# Mutating a nanobody against the RCK C-terminal domain of MG323

The target is the RCK C-terminal domain of MG323, an uncharacterized protein from Mycoplasma genitalium. The site is a largely hydrophobic surface of beta strands, bordered by polar and charged side chains.

Target sequence: HGLENEIINLGNEIIFIRSAVNNKAFFNKRLEEINFRQNTDANIISIMRSNKTVVFPLGPNTEIQPGDIITAVCQQKSLNKYLNYINP

Starting nanobody (VHH): QVQLVESGGGLVQAGGSLRLSCAASESGYIILLMGWFRQAPGPEREFVATIVTDNGRTYYRNSVKGRFTISRDNAKNTVYLQMNNMKPEDTAVYYCAAYSLGRAPPDKLSVYWGQGTQVTVSS

Modelled complex:
């Protein structure tokens, strides 16, 4: 697939993931509007903007923008939900 | 650079408790996540527990849930592992880890490790 994901498995239980955001429905939406954890059971930890600046820590009013790469953590069982949500 | 110093290991009887500490110092990095791994005699270092530095969310290996608690002192950049009801299978060298982004360039995740602290659980 054309997915741009860097996956670091913390044992067989926890996944640390960096992903390009390709779901255009997220662009210019605040994190609290997206309900990312509610829909995926994954937690977004940081965002790298297209200009290479890093947003950390994140707040509910932080927006997703075109060109963003997110760093997230989730349980192994949630990996497919995460991937389908961020890159439908 | 990220430097990690563990302490608190030692010998404990089965059923007992120990508390590990890991103090982090950094220059030029953002520490996103800290955690504990352990290596017993055998091939692999296994995940034990992790904590997200921003919001304090924790994750545990299933075999330690309910017995171990990871916590963080945000002001001191220090992570703790409280290990209760310890079992002989918990015997291992415990390593602190920090998952970090460099501030220049910020585009690669780097993992930094402490030197390890021995934990031995006697039956």
């Amino acid at each position: 697939h054309g997915l741009e994901n860097e996956i670091i498995n913390l044992g067989n239980e926890i996944i640390f993931i960096r992903s390009a955001v390709n779901n255009k429905a997220f662009f210019n939406k605040r994190l609290e509007e997206i309900n990312f954890r509610q829909n995926t059971d994954a937690n977004i930890i940081s965002i790298m903007r297209s200009n290479k600046t890093v947003v950390f820590p994140l707040g509910p009013n932080t927006e997703i923008q075109p060109g963003d790469i997110i760093t997230a953590v989730c349980q192994q069982k949630s990996l497919n939900k995460y991937l389908n949500y961020i890159n439908p | 650079q990220v430097q990690l110093v563990e302490s608190g290991g030692g010998l404990v009887q089965a059923g007992g408790s120990l508390r590990l500490s890991c103090a982090a110092s950094e220059s030029g990095y953002i520490i996103l996540l800290m955690g504990w791994f352990r290596q017993a005699p055998g091939p692999e270092r296994e995940f034990v527990a992790t904590i997200v530095t921003d919001n304090g969310r924790t994750y545990y290996r299933n075999s330690v849930k309910g017995r171990f608690t990871i916590s963080r002192d945000n002001a001191k950049n220090t992570v703790y592992l409280q290990m209760n009801n310890m079992k002989p299978e918990d015997t291992a060298v415990y390593y602190c880890a920090a998952y970090s982004l460099g501030r220049a360039p910020p585009d690669k995740l780097s993992v930094y490790w402490g030197q390890g602290t021995q934990v031995t659980v006697s039956s």

At the start, the nanobody's CDR loops cover target Phe16, Ile45, Phe56 and Val73, while its framework meets target Leu10, Glu13 and Ile14. Numbering is sequential along each chain, and residues not marked as the target's belong to the nanobody. Each round mutates the template, the best design so far. Nothing here is measured experimentally; structures and binding effects are computational predictions.

## Round 1: p.Ile30Val, p.Tyr59Phe, p.Lys108Glu

Together, p.Ile30Val, p.Tyr59Phe and p.Lys108Glu are predicted to diminish binding. In the template, Ile30 (CDR1) rests on target Val54 and Phe56, Tyr59 (CDR2) on target Ile14 and Val73, and Lys108 (CDR3) grazes target Arg18. The mutant cannot be placed reliably, so contacts offer no explanation.

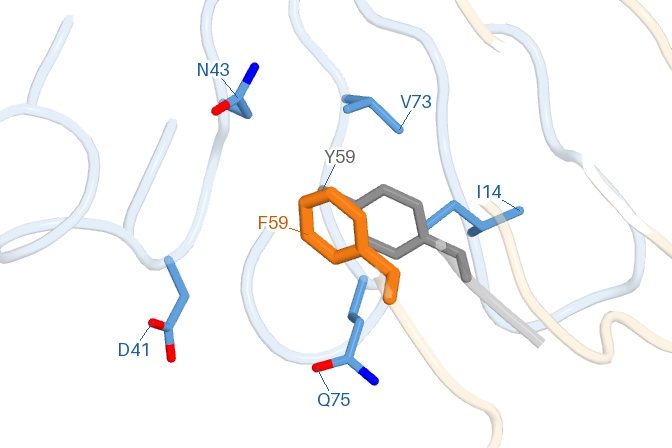
Mutation p.Tyr59Phe near target Ile14 and Val73, with the old side chain gray, the new orange and target residues blue. Only one of the repeated predictions is pictured each time, with dashes for its possible hydrogen bonds; only those that persist from model to model count as bonds in the text.

## Round 2: p.Leu101Gly, p.Gly102Ile, p.Asp107Glu

Computed binding goes down with p.Leu101Gly, p.Gly102Ile and p.Asp107Glu in CDR3. Gly101 gives up leucine's packing against target Val54, which Ile102 only brushes. Glu107 keeps the backbone hydrogen bond to target Arg18. The lost packing is a possible cause, but no mutation is isolated.

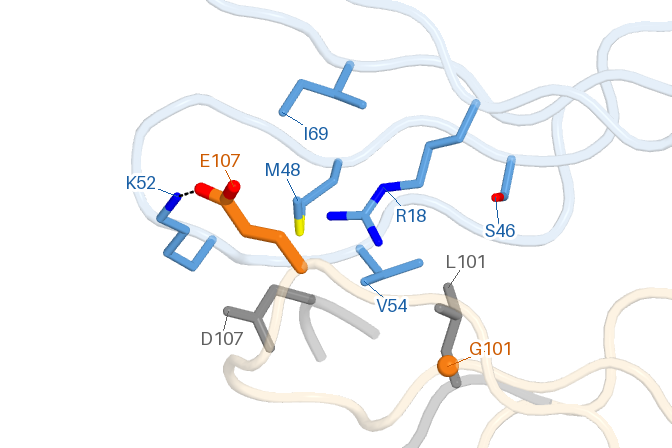
Mutations p.Asp107Glu and p.Leu101Gly near target Arg18 and Val54.

## Round 3: p.Leu32Val, p.Tyr99Met, p.Leu109Arg

The combination of p.Leu32Val, p.Tyr99Met and p.Leu109Arg is about level by the score, so the template stands. In CDR1, Val32 loses target Phe16 and Thr71. In CDR3, Met99 keeps target Phe16 but loses target Leu10, and Arg109 makes no lasting contact. The contacts do not explain why these losses cost so little.

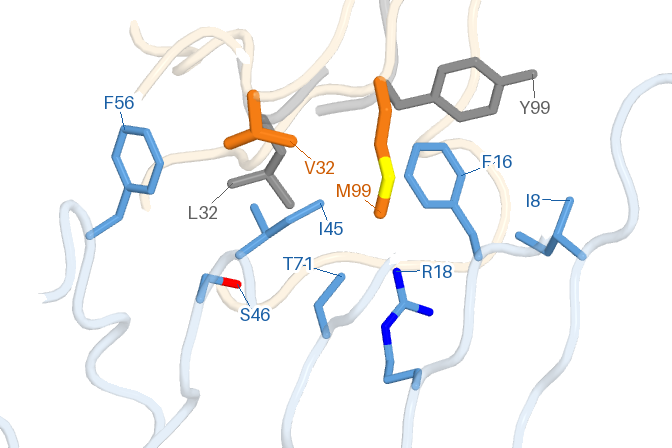
Mutations p.Leu32Val and p.Tyr99Met near target Phe16, Ile45 and Phe56.

## Round 4: p.Asp54Asn, p.Tyr99Val, p.Gly102Asn

Combining p.Asp54Asn, p.Tyr99Val and p.Gly102Asn is predicted to boost binding, and all three enter the template. Asn54 (CDR2) stays on target Phe56 and Pro57 without aspartate's hydrogen bond to the target Leu58 backbone. Asn102, like glycine, has no stable contact.

Val99 keeps target Phe16 and releases target Leu10, while Val111 now meets target Ile8 and Leu10. Removing the ring may let CDR3 settle differently, though the credit belongs to the set.

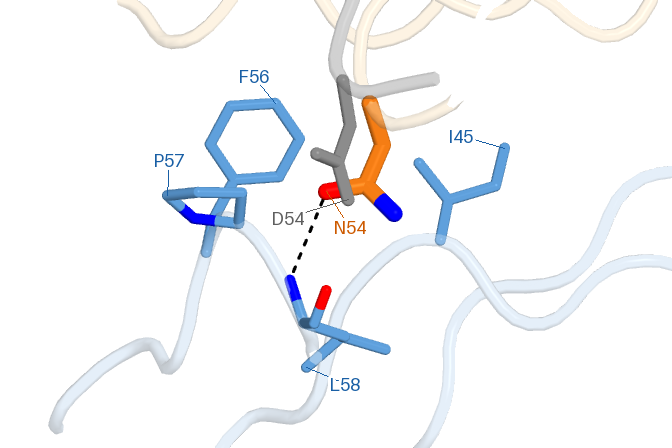
Mutation p.Asp54Asn near target Phe56, Pro57 and Leu58.

## Round 5: p.Leu109Phe

With p.Leu109Phe, computed binding is essentially unchanged, and leucine stays. The ring keeps this CDR3 position's contacts with target Ile8, Arg18 and Thr71 and adds target Phe16. A larger hydrophobe seems to fit without offering an advantage.

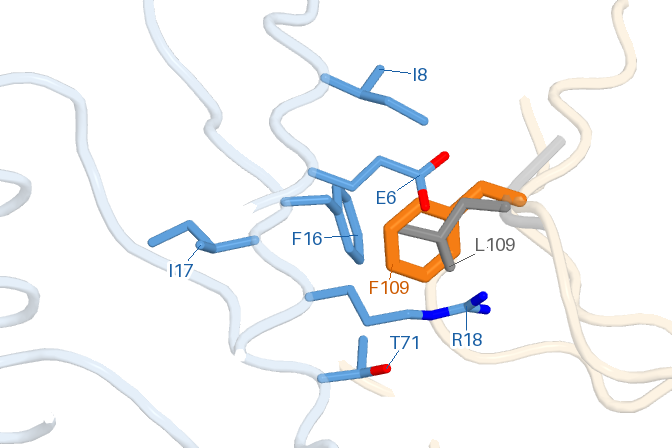
Mutation p.Leu109Phe near target Ile8, Phe16 and Arg18.

## Round 6: p.Val99Phe

The p.Val99Phe mutant is inferior by the score. Phe99 reaches target Leu10 as well as target Phe16, but Leu33 loses target Phe16 and Val111 loses target Leu10. The ring may displace its neighbours, at a cost that a new salt bridge between Arg61 and target Glu13 does not repay.

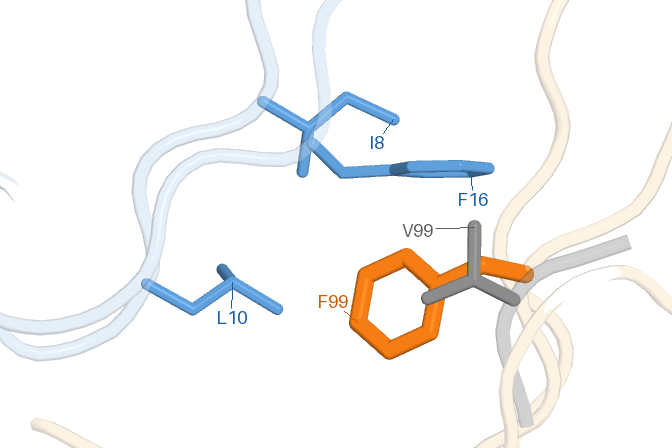
Mutation p.Val99Phe near target Ile8, Leu10 and Phe16.

## Round 7: p.Asn54Met

Predicted binding holds steady with p.Asn54Met, which is not kept. Methionine retains the CDR2 contacts with target Phe56 and Pro57 and extends to target Ile45 and Leu58. Touching more hydrophobic surface brings no evident benefit here.

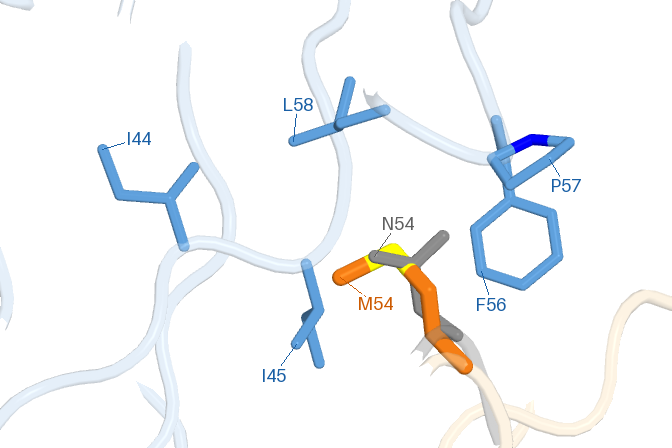
Mutation p.Asn54Met near target Ile45, Phe56 and Leu58.

## Round 8: p.Arg57Gly

Computed binding goes up with p.Arg57Gly, which joins the template. In CDR2, Arg57 lies against target Arg37, placing positive charges together, whereas glycine only skims target Arg37 and Asn43. Val52 now meets target Asn43, and Tyr59 hydrogen-bonds to the backbone of target Asp41 and Val73, although CDR3 sheds some contacts. Relief of repulsion and crowding probably lets CDR2 sit closer.

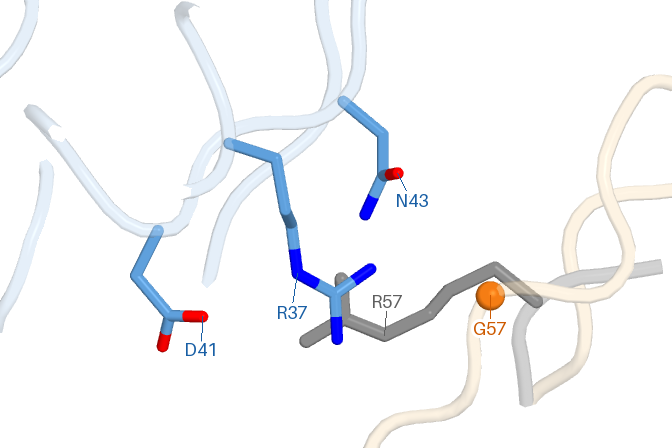
Mutation p.Arg57Gly near target Arg37, Asp41 and Asn43.

## Round 9: p.Leu109Pro

The mutation p.Leu109Pro is predicted to diminish binding. Leucine lies against target Ile7, Ile8 and Phe16, while proline touches only target Arg18. Asp107 also loses its backbone hydrogen bond to that arginine. Proline may both remove hydrophobic packing and distort CDR3.

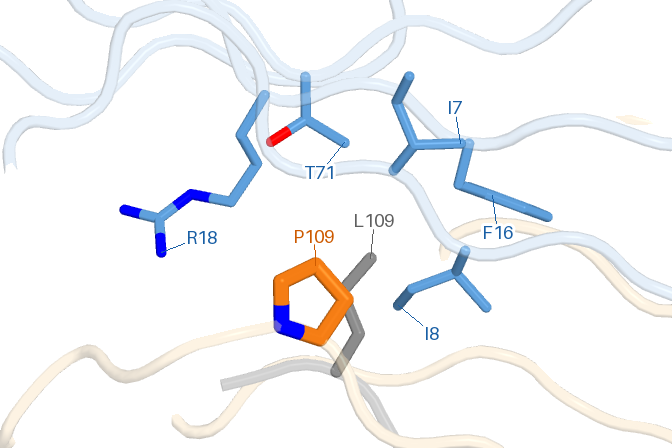
Mutation p.Leu109Pro near target Ile8, Phe16 and Arg18.

## Round 10: p.Val99Phe

On the template carrying Gly57, p.Val99Phe sends computed binding sharply down. The ring again adds target Leu10, but Phe37 leaves target Gly11 and Tyr59 loses a hydrogen bond to target Asn43. Such scattered changes suggest that bulk here shifts the whole nanobody.

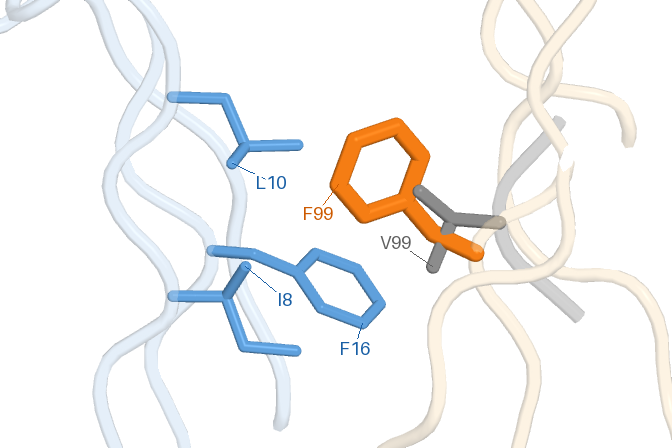
Mutation p.Val99Phe beside target Ile8, Leu10 and Phe16.

## Round 11: p.Leu109Ser

By the score, p.Leu109Ser is inferior to the template. Small, polar serine holds none of leucine's contacts with target Ile7, Ile8 and Phe16. Val111 also leaves target Ile8, and Asp107 loses its backbone hydrogen bond to target Arg18, suggesting that leucine anchors this stretch of CDR3.

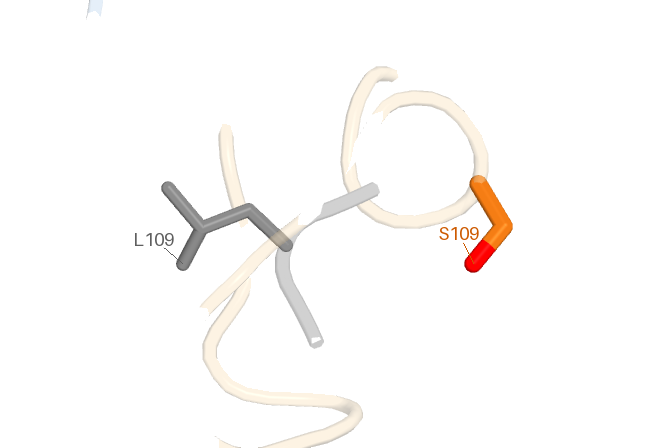
Mutation p.Leu109Ser, with the old binder overlaid on the new pose and no target residue near enough to draw.

## Round 12: p.Leu32Lys

The p.Leu32Lys mutant is superior by the score and becomes the template. Lysine keeps leucine's contact with target Ile45, presumably through its aliphatic stem, but both it and Ile30 lose target Phe56. Backbone hydrogen bonds appear between Asn55 and target Arg37 and between Tyr60 and target Gln75. Lys32 forms no salt bridge, so the gain may come from a shift toward these polar partners.

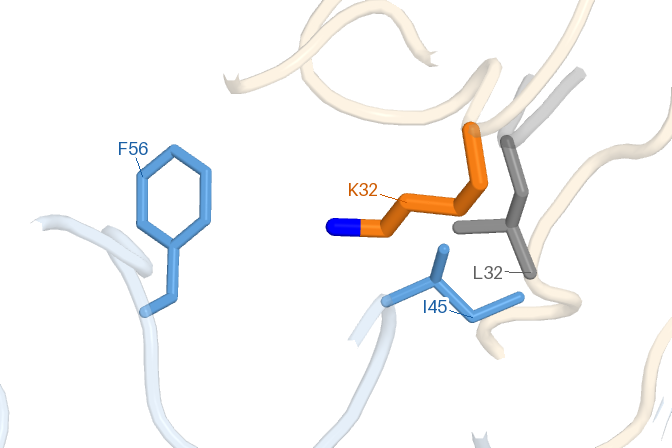
Mutation p.Leu32Lys near target Ile45 and Phe56.

## Round 13: p.Gly57Asp

Computed binding stays about the same with p.Gly57Asp, and glycine remains. Aspartate forms a salt bridge with target Arg37 and a hydrogen bond with target Asn43. However, Asn55 loses its bond to target Arg37, and Tyr59 its packing on target Val73 and Cys74. Complementary charge may just offset the cost of fitting a side chain here.

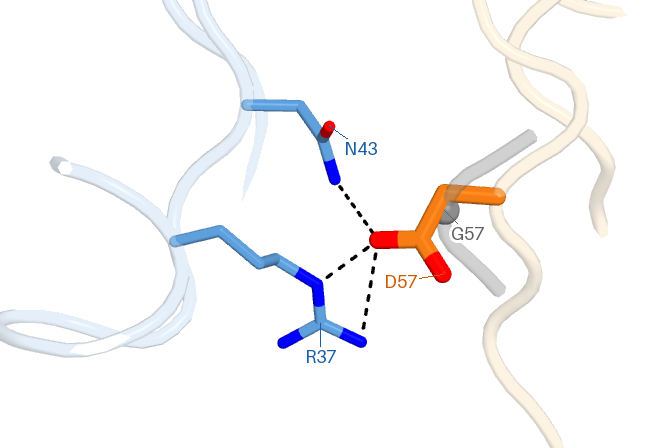
Mutation p.Gly57Asp near target Arg37 and Asn43.

## Round 14: p.Gly57Met

The mutation p.Gly57Met is predicted to diminish binding greatly. Methionine presses against target Arg37 and Asn43, and Asn55 and Tyr59 suffer the same losses as with aspartate. It seems to crowd CDR2 without a compensating charge.

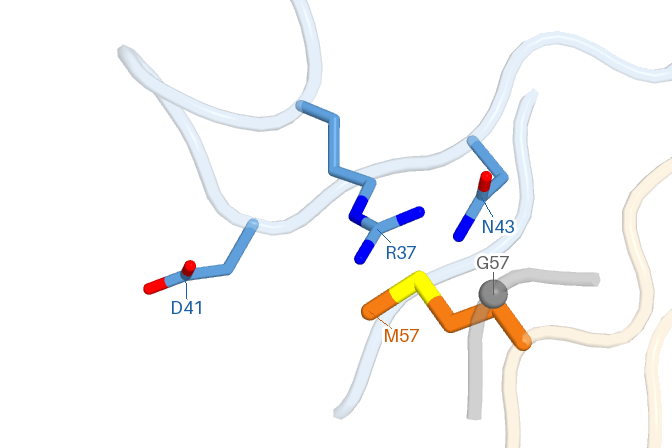
Mutation p.Gly57Met near target Arg37, Asp41 and Asn43.

## Round 15: p.Val99Ser

With p.Val99Ser, computed binding goes down. Serine still touches target Phe16, but Leu109 loses target Ile7 and Val111 loses target Ile8. A hydroxyl probably suits this nonpolar patch less well than valine's methyl groups, so smallness alone is not enough.

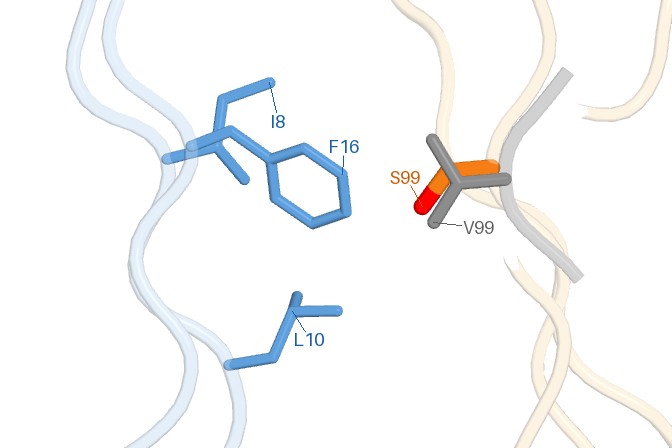
Mutation p.Val99Ser near target Ile8, Leu10 and Phe16.

## Round 16: p.Pro106Asp

The p.Pro106Asp mutant roughly ties with the template by the score and is not adopted. Proline only grazes target Val54, and aspartate finds no steady partner. Although Tyr60 loses its bond to target Gln75, this CDR3 position appears peripheral.

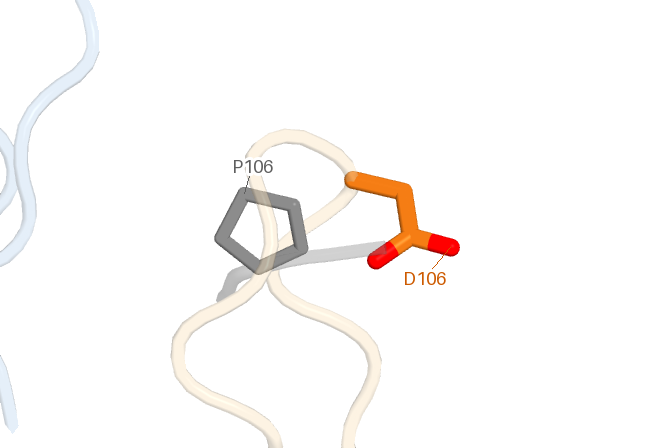
Mutation p.Pro106Asp, with the old binder overlaid on the new pose and no target residue near enough to draw.

## Round 17: p.Val99Tyr

Restoring the starting residue through p.Val99Tyr is far inferior by the score. Like phenylalanine, tyrosine adds target Leu10, and Arg61 pairs with target Glu13. Meanwhile Phe37, Asn55 and Leu109 lose contacts with target Gly11, Arg37 and Ile7, respectively. An aromatic ring again seems too bulky for the surrounding interface.

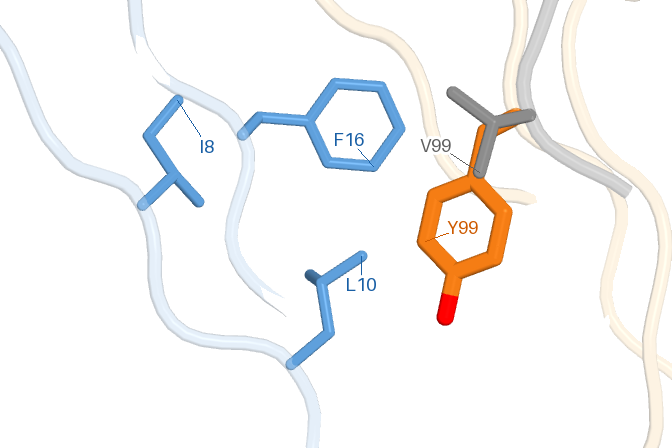
Mutation p.Val99Tyr near target Ile8, Leu10 and Phe16.

## Round 18: p.Asp107Thr

Predicted binding hardly moves with p.Asp107Thr, so aspartate stays. In CDR3, Asp107 has a salt bridge and backbone hydrogen bond with target Arg18, a hydrogen bond with target Ser46 and contact with target Val54. Threonine trades these for packing against target Met48. The polar bonds may yield little net gain after the cost of shedding water.

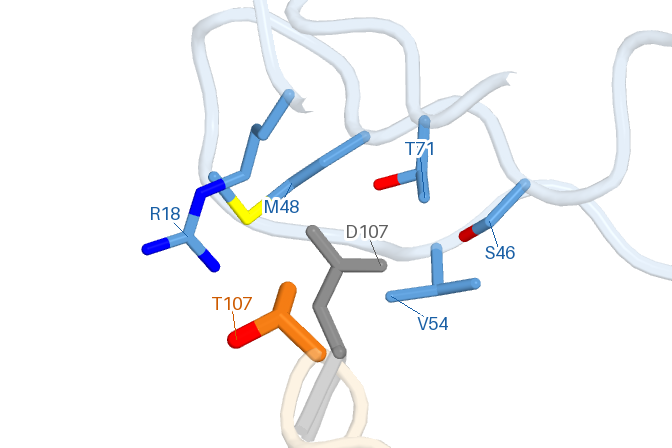
Mutation p.Asp107Thr near target Arg18, Ser46 and Met48.

## Round 19: p.Tyr29Ile, p.Tyr59Ile, p.Pro106Met

Computed binding goes down steeply with p.Tyr29Ile, p.Tyr59Ile and p.Pro106Met. Position 29 (CDR1) has no stable contact either way, and position 106 stays marginal. Ile59 keeps much of tyrosine's packing but loses its hydrogen bonds to target Asp41, Asn43 and Val73. That loss is the likeliest cause, though it is not tested alone.

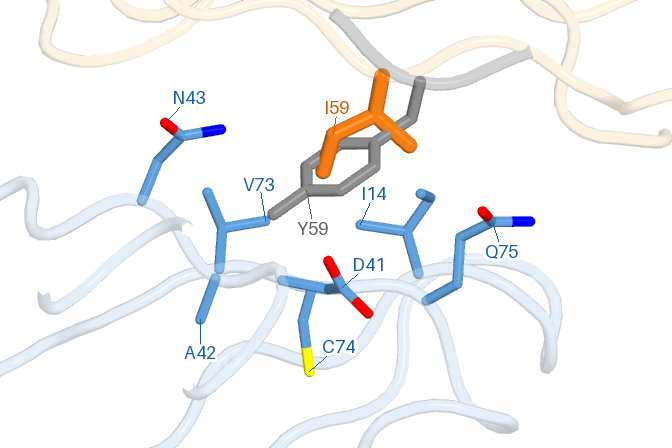
Mutation p.Tyr59Ile near target Asp41, Asn43 and Val73.

## The final template and what the target wants

The best design carries p.Leu32Lys, p.Asp54Asn, p.Arg57Gly, p.Tyr99Val and p.Gly102Asn. It is far superior to the start by the score, and its interface is predicted with confidence.

Final sequence: QVQLVESGGGLVQAGGSLRLSCAASESGYIIKLMGWFRQAPGPEREFVATIVTNNGGTYYRNSVKGRFTISRDNAKNTVYLQMNNMKPEDTAVYYCAAVSLNRAPPDKLSVYWGQGTQVTVSS

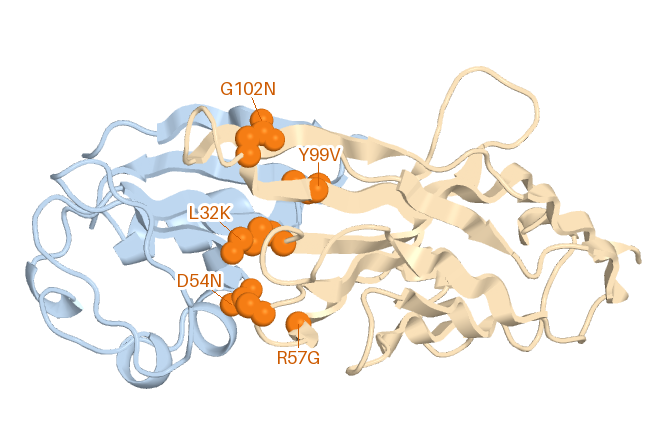
The final complex, with the target pale blue, the nanobody pale orange and side chains that differ from the start as orange spheres.

The predictions favor hydrophobic cover for target Ile8, Leu10 and Phe16, supplied by Leu33, Phe37, Val99, Leu109 and Val111. Position 99 does best with compact, nonpolar valine, and aromatics and serine are disfavored. Position 109 accepts leucine or phenylalanine and fares worse with proline or serine, although arginine is tolerated in an early combination.

On the polar side, they favor keeping Tyr59, which both packs and hydrogen-bonds around target Asp41, Asn43 and Val73, though its replacements come only in combinations. Position 57 suits glycine or aspartate, while long or positive side chains beside target Arg37 are best avoided. Lysine is preferred to leucine at position 32, and positions 54, 106 and 107 tolerate the single mutations tried. Overall, the predictions favor side chains that leave their neighbours well seated over those that merely touch more of the target.